# Refining a nanobody against a Jannaschia Lrp/AsnC protein

The starting design is a 126-residue nanobody that rests all three CDR loops on an Lrp/AsnC ligand binding domain-containing protein from Jannaschia. All structures and outcomes here are computed, not measured.

Target: MHCVFVQIRCRPGTTYAVADAIVLREIHSELYSTSGEFDLLMKLYIPEGADTGRFINDNLLDIDGIERTFTTITFNTF

Starting nanobody: EVQLLESGGGLVQAGDSLRLSCAASGRTDLVLRMGWFRQAPGKEREFVAAIRWFDDRTYYADSVKGRFTISRDNAKNTVYLQMNSLKPEDTAIYYCAAATKYRPGYPYRPEGYNYWGQGTQVTVSS

Backbone model:
Amino acid sequence: MHCVFVQIRCRPGTTYAVADAIVLREIHSELYSTSGEFDLLMKLYIPEGADTGRFINDNLLDIDGIERTFTTITFNTF
Amino acid sequence: EVQLLESGGGLVQAGDSLRLSCAASGRTDLVLRMGWFRQAPGKEREFVAAIRWFDDRTYYADSVKGRFTISRDNAKNTVYLQMNSLKPEDTAIYYCAAATKYRPGYPYRPEGYNYWGQGTQVTVSS
């Protein structure tokens, strides 16, 4: 498995509901609220056999309140 | 498609130990989580233990905590359930389960898992 970071922009008033849905499904390895353009930052692990974009869509698309995501793919840890 | 095959069940005496294995095959590169459930005659399937692939975090039913240990090997295709200090109440068919998606209900509810084995019988006599 490898990890990616997903920034999540939520509709106004929905950030805690979105965070709760992520936590209840245990999608995240780490989840933070953030300042700026995005409301949440999530670290999650992608199975080696999965397409990253499709996997994120398949596992996040049904959570009401998500307006936009931005995924940062990682290559190395130091 | 993930296929799960349990082994290691049998007849033992109260106080004995037994180790169950679950071999996964097929699209094992998509597995996120695996767990064990059990079902006694006339009862609903109940949660026993689960392990999360990315950090090996484990979860146990209160009834087995301290007696059972879930683990996996480094190849990540096989999950084990070490069952110590067995009691007659542990008698059941034990099912291996796997999830390839992040679903509501994990780890405690069967709805959190989308693949199931056929089960292995464990019988503990007094």

Numbering is sequential along each chain, and substitutions are always in the nanobody. CDR1 meets target P47, G49, A50 and F55 and hydrogen-bonds to the backbone of target R25. CDR2 covers target M1, S29 and Y45 and makes polar contacts with target E26. CDR3 lies along target R25 to I27 and reaches Y45, F55 and N59. Each variant is built from, and compared with, the incumbent: the best design so far.

## 1. L30P/L32I/R103E

L30 touches target G49 and A50, L32 touches target P47 and F55, and R103 grazes target R25. The variant is predicted to lose affinity and cannot be placed reliably. Proline may distort CDR1, though the other substitutions could also be responsible.

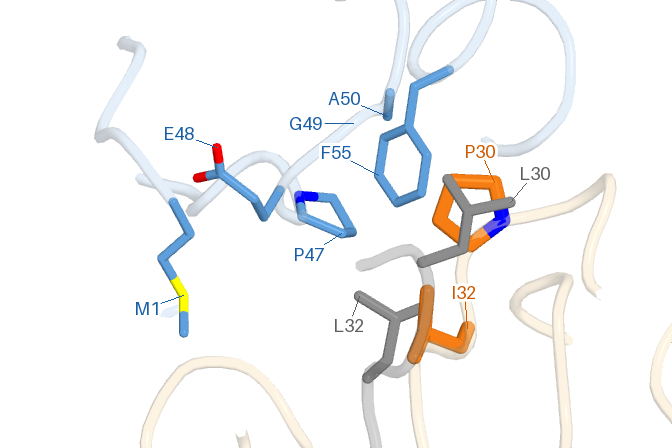
L30P and L32I near target P47, G49, A50 and F55, with old side chains gray, new ones orange and target residues blue. Each close-up shows one of several predicted models, with close polar atoms joined by dashes; some don't hold up in repeat predictions, and the text doesn't count them.

## 2. Y59T

In CDR2, Y59 hydrogen-bonds to target E26. Y59T is predicted to favor complex formation and is carried forward. Threonine makes no lasting target contact, so the contacts do not explain the gain.

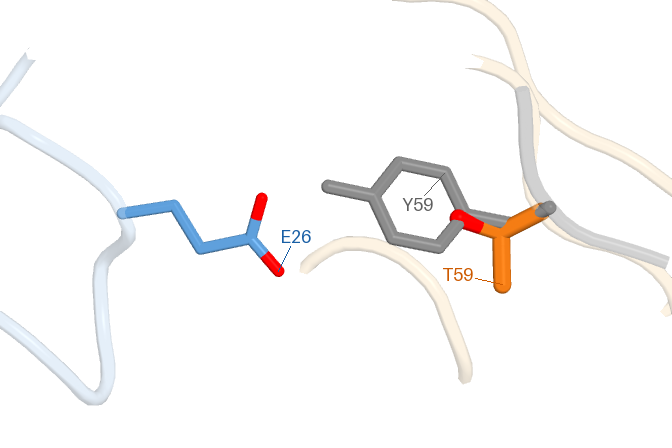
Y59T and target E26.

## 3. L30S/L32I/K101Y

Both leucines lie against the target's P47–A50 loop, while K101 brushes target N59. The variant's modelled binding is judged far worse than the incumbent's, and its placement is uncertain. Serine may sacrifice nonpolar packing, but its effect is not isolated.

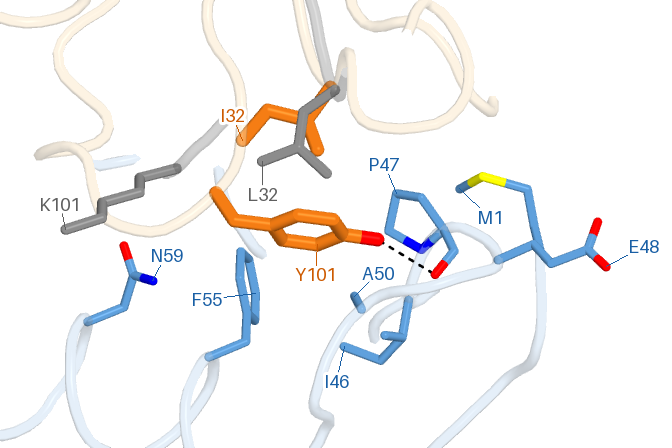
L32I and K101Y near target P47, F55 and N59.

## 4. L32A/R52G/T100N

L32 contacts target P47 and F55, R52 forms a salt bridge with target E26, and T100 skims target F55. In the prediction, this form performs far worse than the incumbent and finds no dependable orientation. Removing both a hydrophobic contact and a charge pair is a plausible cause.

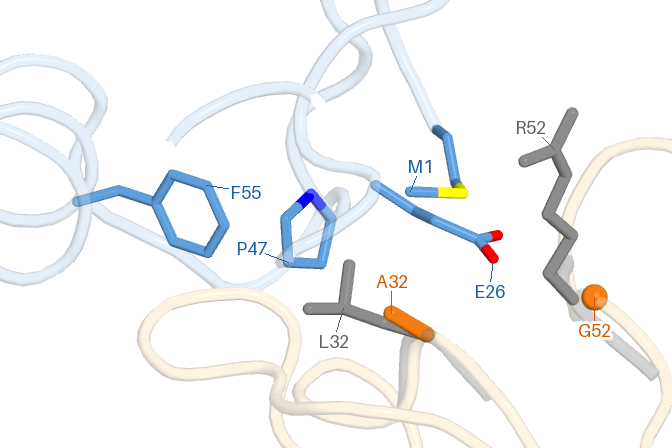
L32A and R52G, overlaid on the earlier pose, near target E26, P47 and F55.

## 5. L30M/W53D/K101Q

L30 meets target G49 and A50, W53 rests on target M1, and K101 grazes target N59. The variant is expected to lose affinity, and its pose is unresolved. Charged aspartate may be a poor partner for methionine, although any of the three could contribute.

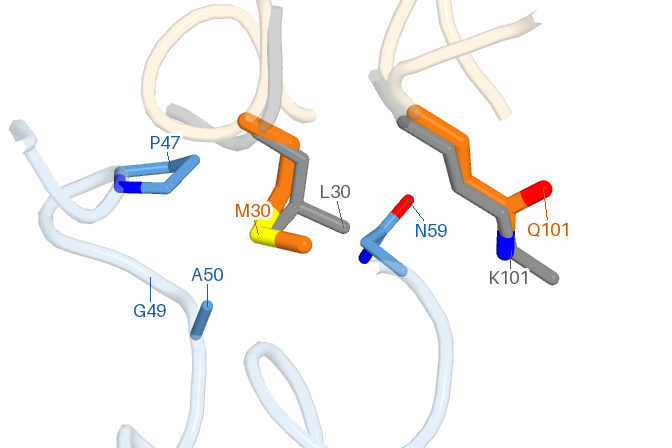
L30M and K101Q near target G49, A50 and N59.

## 6. R27L/F54L/Y106H

R27 hydrogen-bonds to the backbone of target G49, F54 covers target M1, S29 and Y45, and Y106 leans on target E26. The combination is predicted to strongly disfavor complex formation. No clear pose emerges, perhaps because a hydrogen-bond donor and two large rings are replaced together.

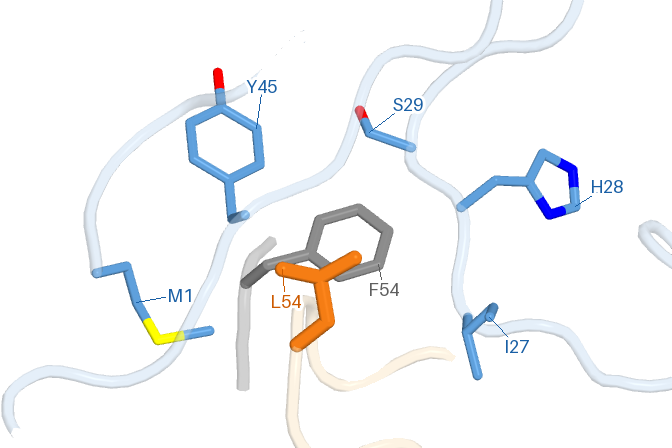
F54L near target M1, S29 and Y45.

## 7. Y106H

Y106, against target E26, now changes alone. Computed binding is judged worse than the incumbent's. Histidine touches target L24, while nanobody Y102 and P107 take up contact with target E26. Nanobody R33 and Y102 lose hydrogen bonds to the target backbone, suggesting that the smaller ring unsettles the wider interface.

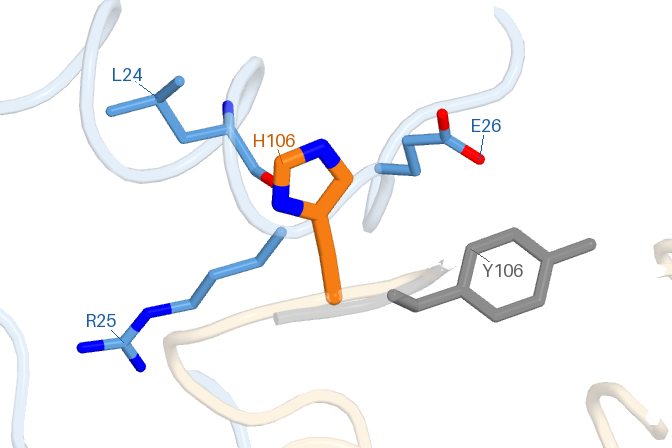
Y106H near target L24, R25 and E26.

## 8. F54N

F54 lays its ring on target M1, S29 and Y45. The F54N form is predicted to perform far worse than the incumbent and has no reliable placement. A small polar amide probably cannot replace the ring's broad nonpolar surface.

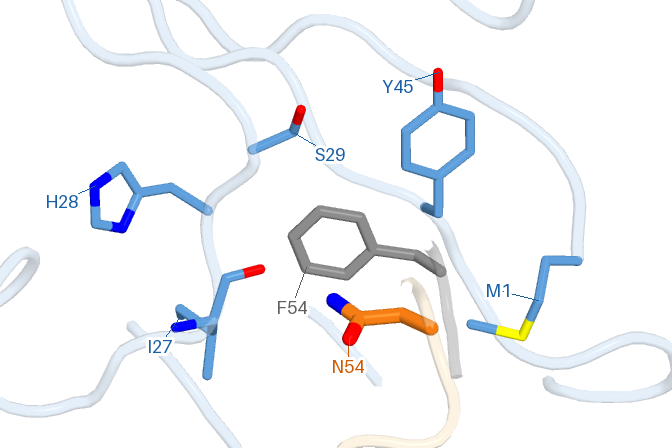
F54N near target M1, S29 and Y45.

## 9. R57K/K101Q/P104A

R57 has no persistent target contact, K101 brushes target N59, and P104 rests on target R25. The variant gains predicted affinity, and all three substitutions are kept. K57 stays unengaged, Q101 grazes target D58 and N59, and A104 still meets target R25. With contacts so similar, the cause is unclear; removing proline might let CDR3 relax.

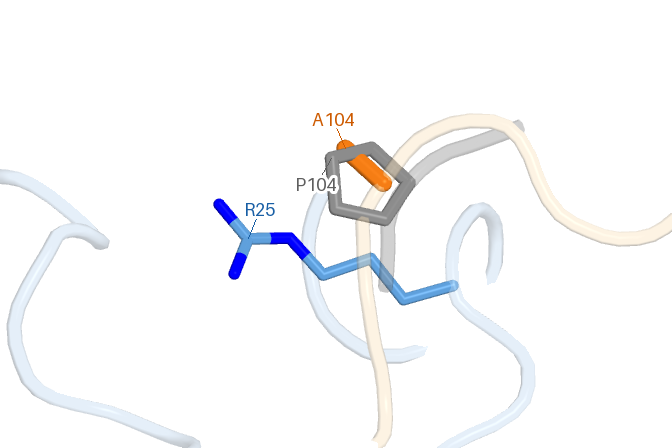
P104A beside target R25.

## 10. Y102M

Y102 nestles against target I27, F55 and N59 and hydrogen-bonds to the backbone of target Y45; its own backbone bonds to target N59. Y102M is expected to strongly disfavor complex formation, and the pose becomes uncertain. Methionine lacks both the ring and the hydroxyl, which together probably anchor CDR3.

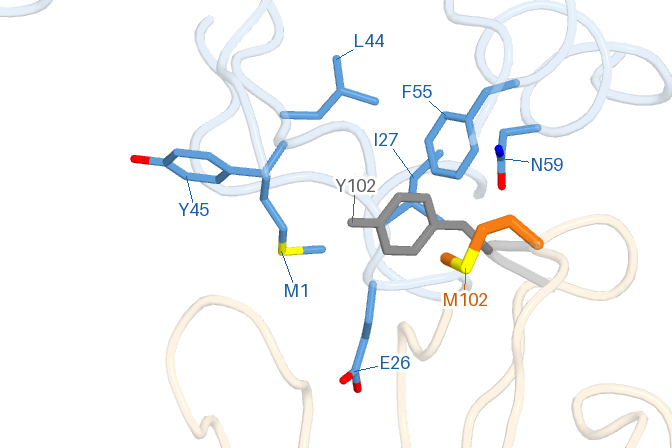
Y102M among target I27, Y45, F55 and N59.

## 11. A104V

A104 sits against target R25. The variant's modelled binding is judged worse than the incumbent's. Valine keeps that contact, leaving the loss unexplained, though its branched side chain may suit the loop less well.

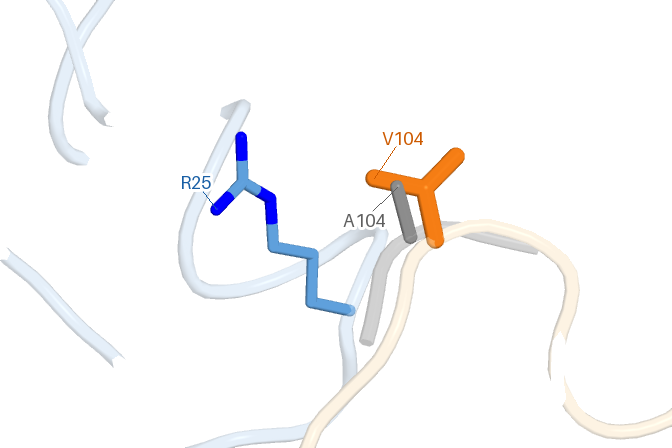
A104V beside target R25.

## 12. V31T/T59Y/P110A

None of the original residues consistently touches the target. This form is predicted to perform far worse than the incumbent. Y59 regains its hydrogen bond to target E26, and nanobody Y106 and P107 add packing, but nanobody R27 and R33 lose hydrogen bonds to the target backbone. Those losses may outweigh the gains.

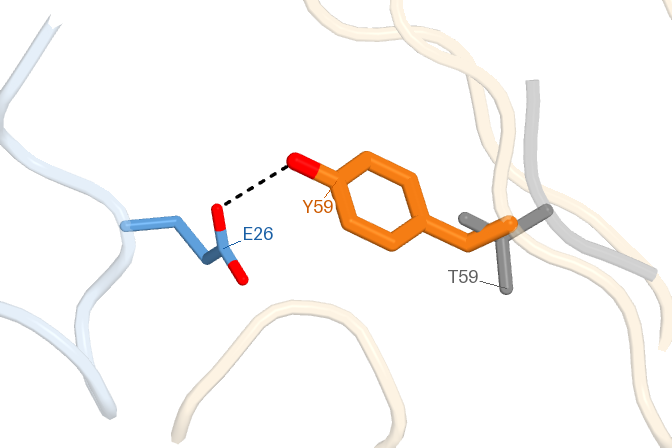
T59Y and target E26.

## 13. R27L/F54M/Y102M

R27 bonds to the backbone of target G49, F54 covers the patch around target M1, and Y102 lies against target I27, F55 and N59. Predicted affinity falls sharply, with no trustworthy pose. Y102M may suffice to explain this, given its effect alone.

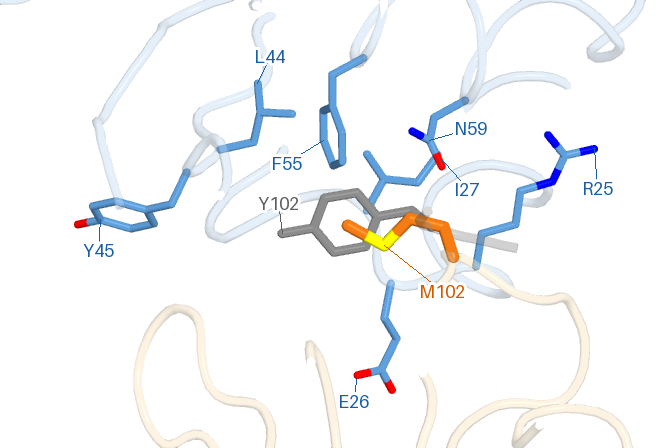
Y102M near target I27, Y45, F55 and N59.

## 14. V31T/T59Y/R109K

V31, T59 and R109 all lack stable target contacts. Together, the substitutions are predicted to strongly disfavor complex formation. The variant cannot be positioned with confidence, so contacts offer no explanation.

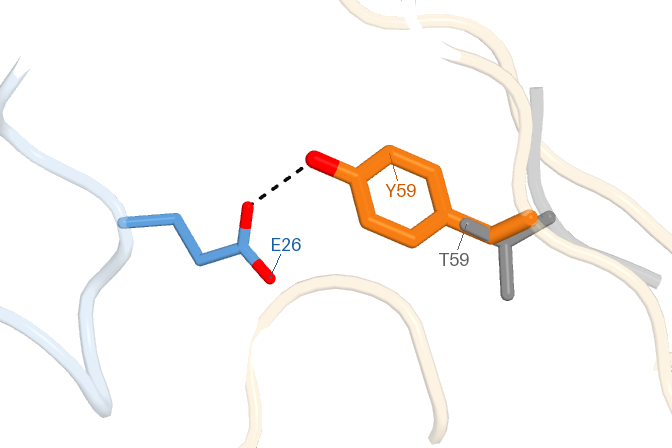
T59Y with target E26.

## 15. Q101N/Y102R/Y106K

Q101 skims target D58 and N59, Y102 meets target I27, F55 and N59, and Y106 touches target E26. Computed binding is judged far worse than the incumbent's, and no convincing pose appears. Flexible, charged side chains probably replace the tyrosines' packing poorly.

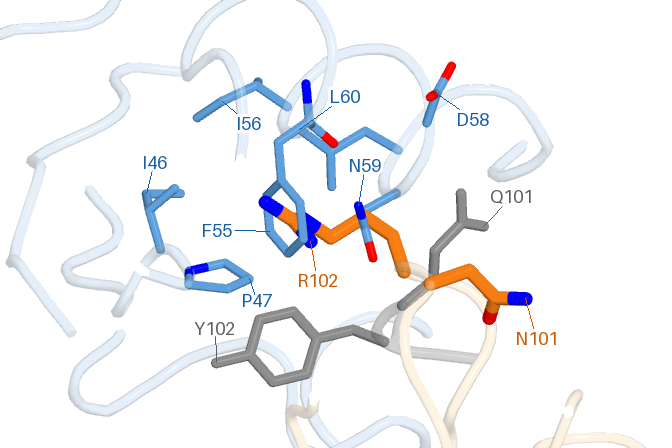
Y102R and Q101N, overlaid on the earlier pose, near target F55, D58 and N59.

## 16. R109K

R109 makes no sustained target contact. The R109K form is predicted to perform about on a par with the incumbent, which stays. Lysine is likewise unengaged and preserves the charge, which may explain the tolerance.

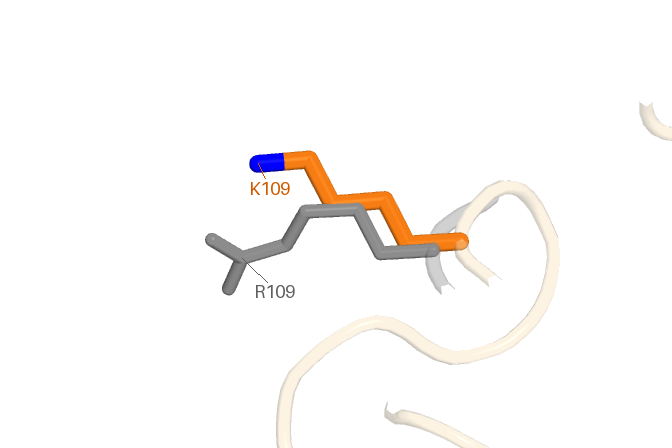
R109K, with no target residue close enough to draw.

## 17. V31T/T59Y/A99P

V31, T59 and A99 have no regular contact with the target. The variant gains predicted affinity and becomes the incumbent.

The pose shifts. T31 grazes target M1, which nanobody L32 now also touches, and Y59 leans on and hydrogen-bonds to target E26. Nanobody K57 gains a salt bridge to target E26, and nanobody R52 bonds to the backbone of target H28, while nanobody R27 and D29 release target G49. Since V31T/T59Y fares badly alongside P110A or R109K, A99P likely makes the difference, perhaps by reshaping CDR3, although it is never tested alone.

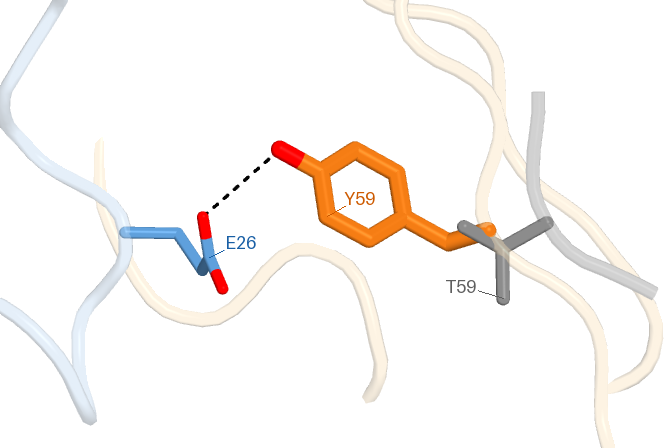
T59Y beside target E26.

## The final design

This last variant is the overall best: EVQLLESGGGLVQAGDSLRLSCAASGRTDLTLRMGWFRQAPGKEREFVAAIRWFDDKTYYADSVKGRFTISRDNAKNTVYLQMNSLKPEDTAIYYCAAPTQYRAGYPYRPEGYNYWGQGTQVTVSS

It carries V31T/R57K/A99P/K101Q/P104A, with tyrosine restored at position 59. Its predicted binding is far better than the starting design's, and the modelled interface is moderately confident.

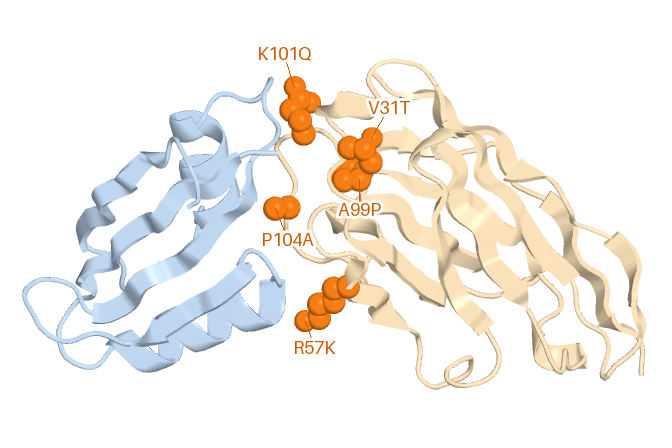
The final complex, with the target pale blue, the nanobody pale orange and side chains that differ from the start as orange spheres.

## What this target wants

The predictions favor aromatic side chains at nanobody positions 54, 102 and 106, each supported by a single substitution. In the final pose, F54 covers target M1, S29 and Y45. Y102 lies against target A50, D51, R54 and F55 and hydrogen-bonds to the D51 backbone, while Y106 both packs against and hydrogen-bonds to target R25.

Other preferences are less certain because they come from combined substitutions. These include leucines at 30 and 32 against the target's P47–A50 loop, and proline at 99. Acidic target E26 pairs with positive K57 and the hydroxyl of Y59, although that tyrosine's value depends on context.

The predictions argue against asparagine at 54, methionine at 102, histidine at 106 and valine in place of the small alanine at 104. They also counsel care at loop positions without direct contacts, where combined substitutions can help or badly hurt.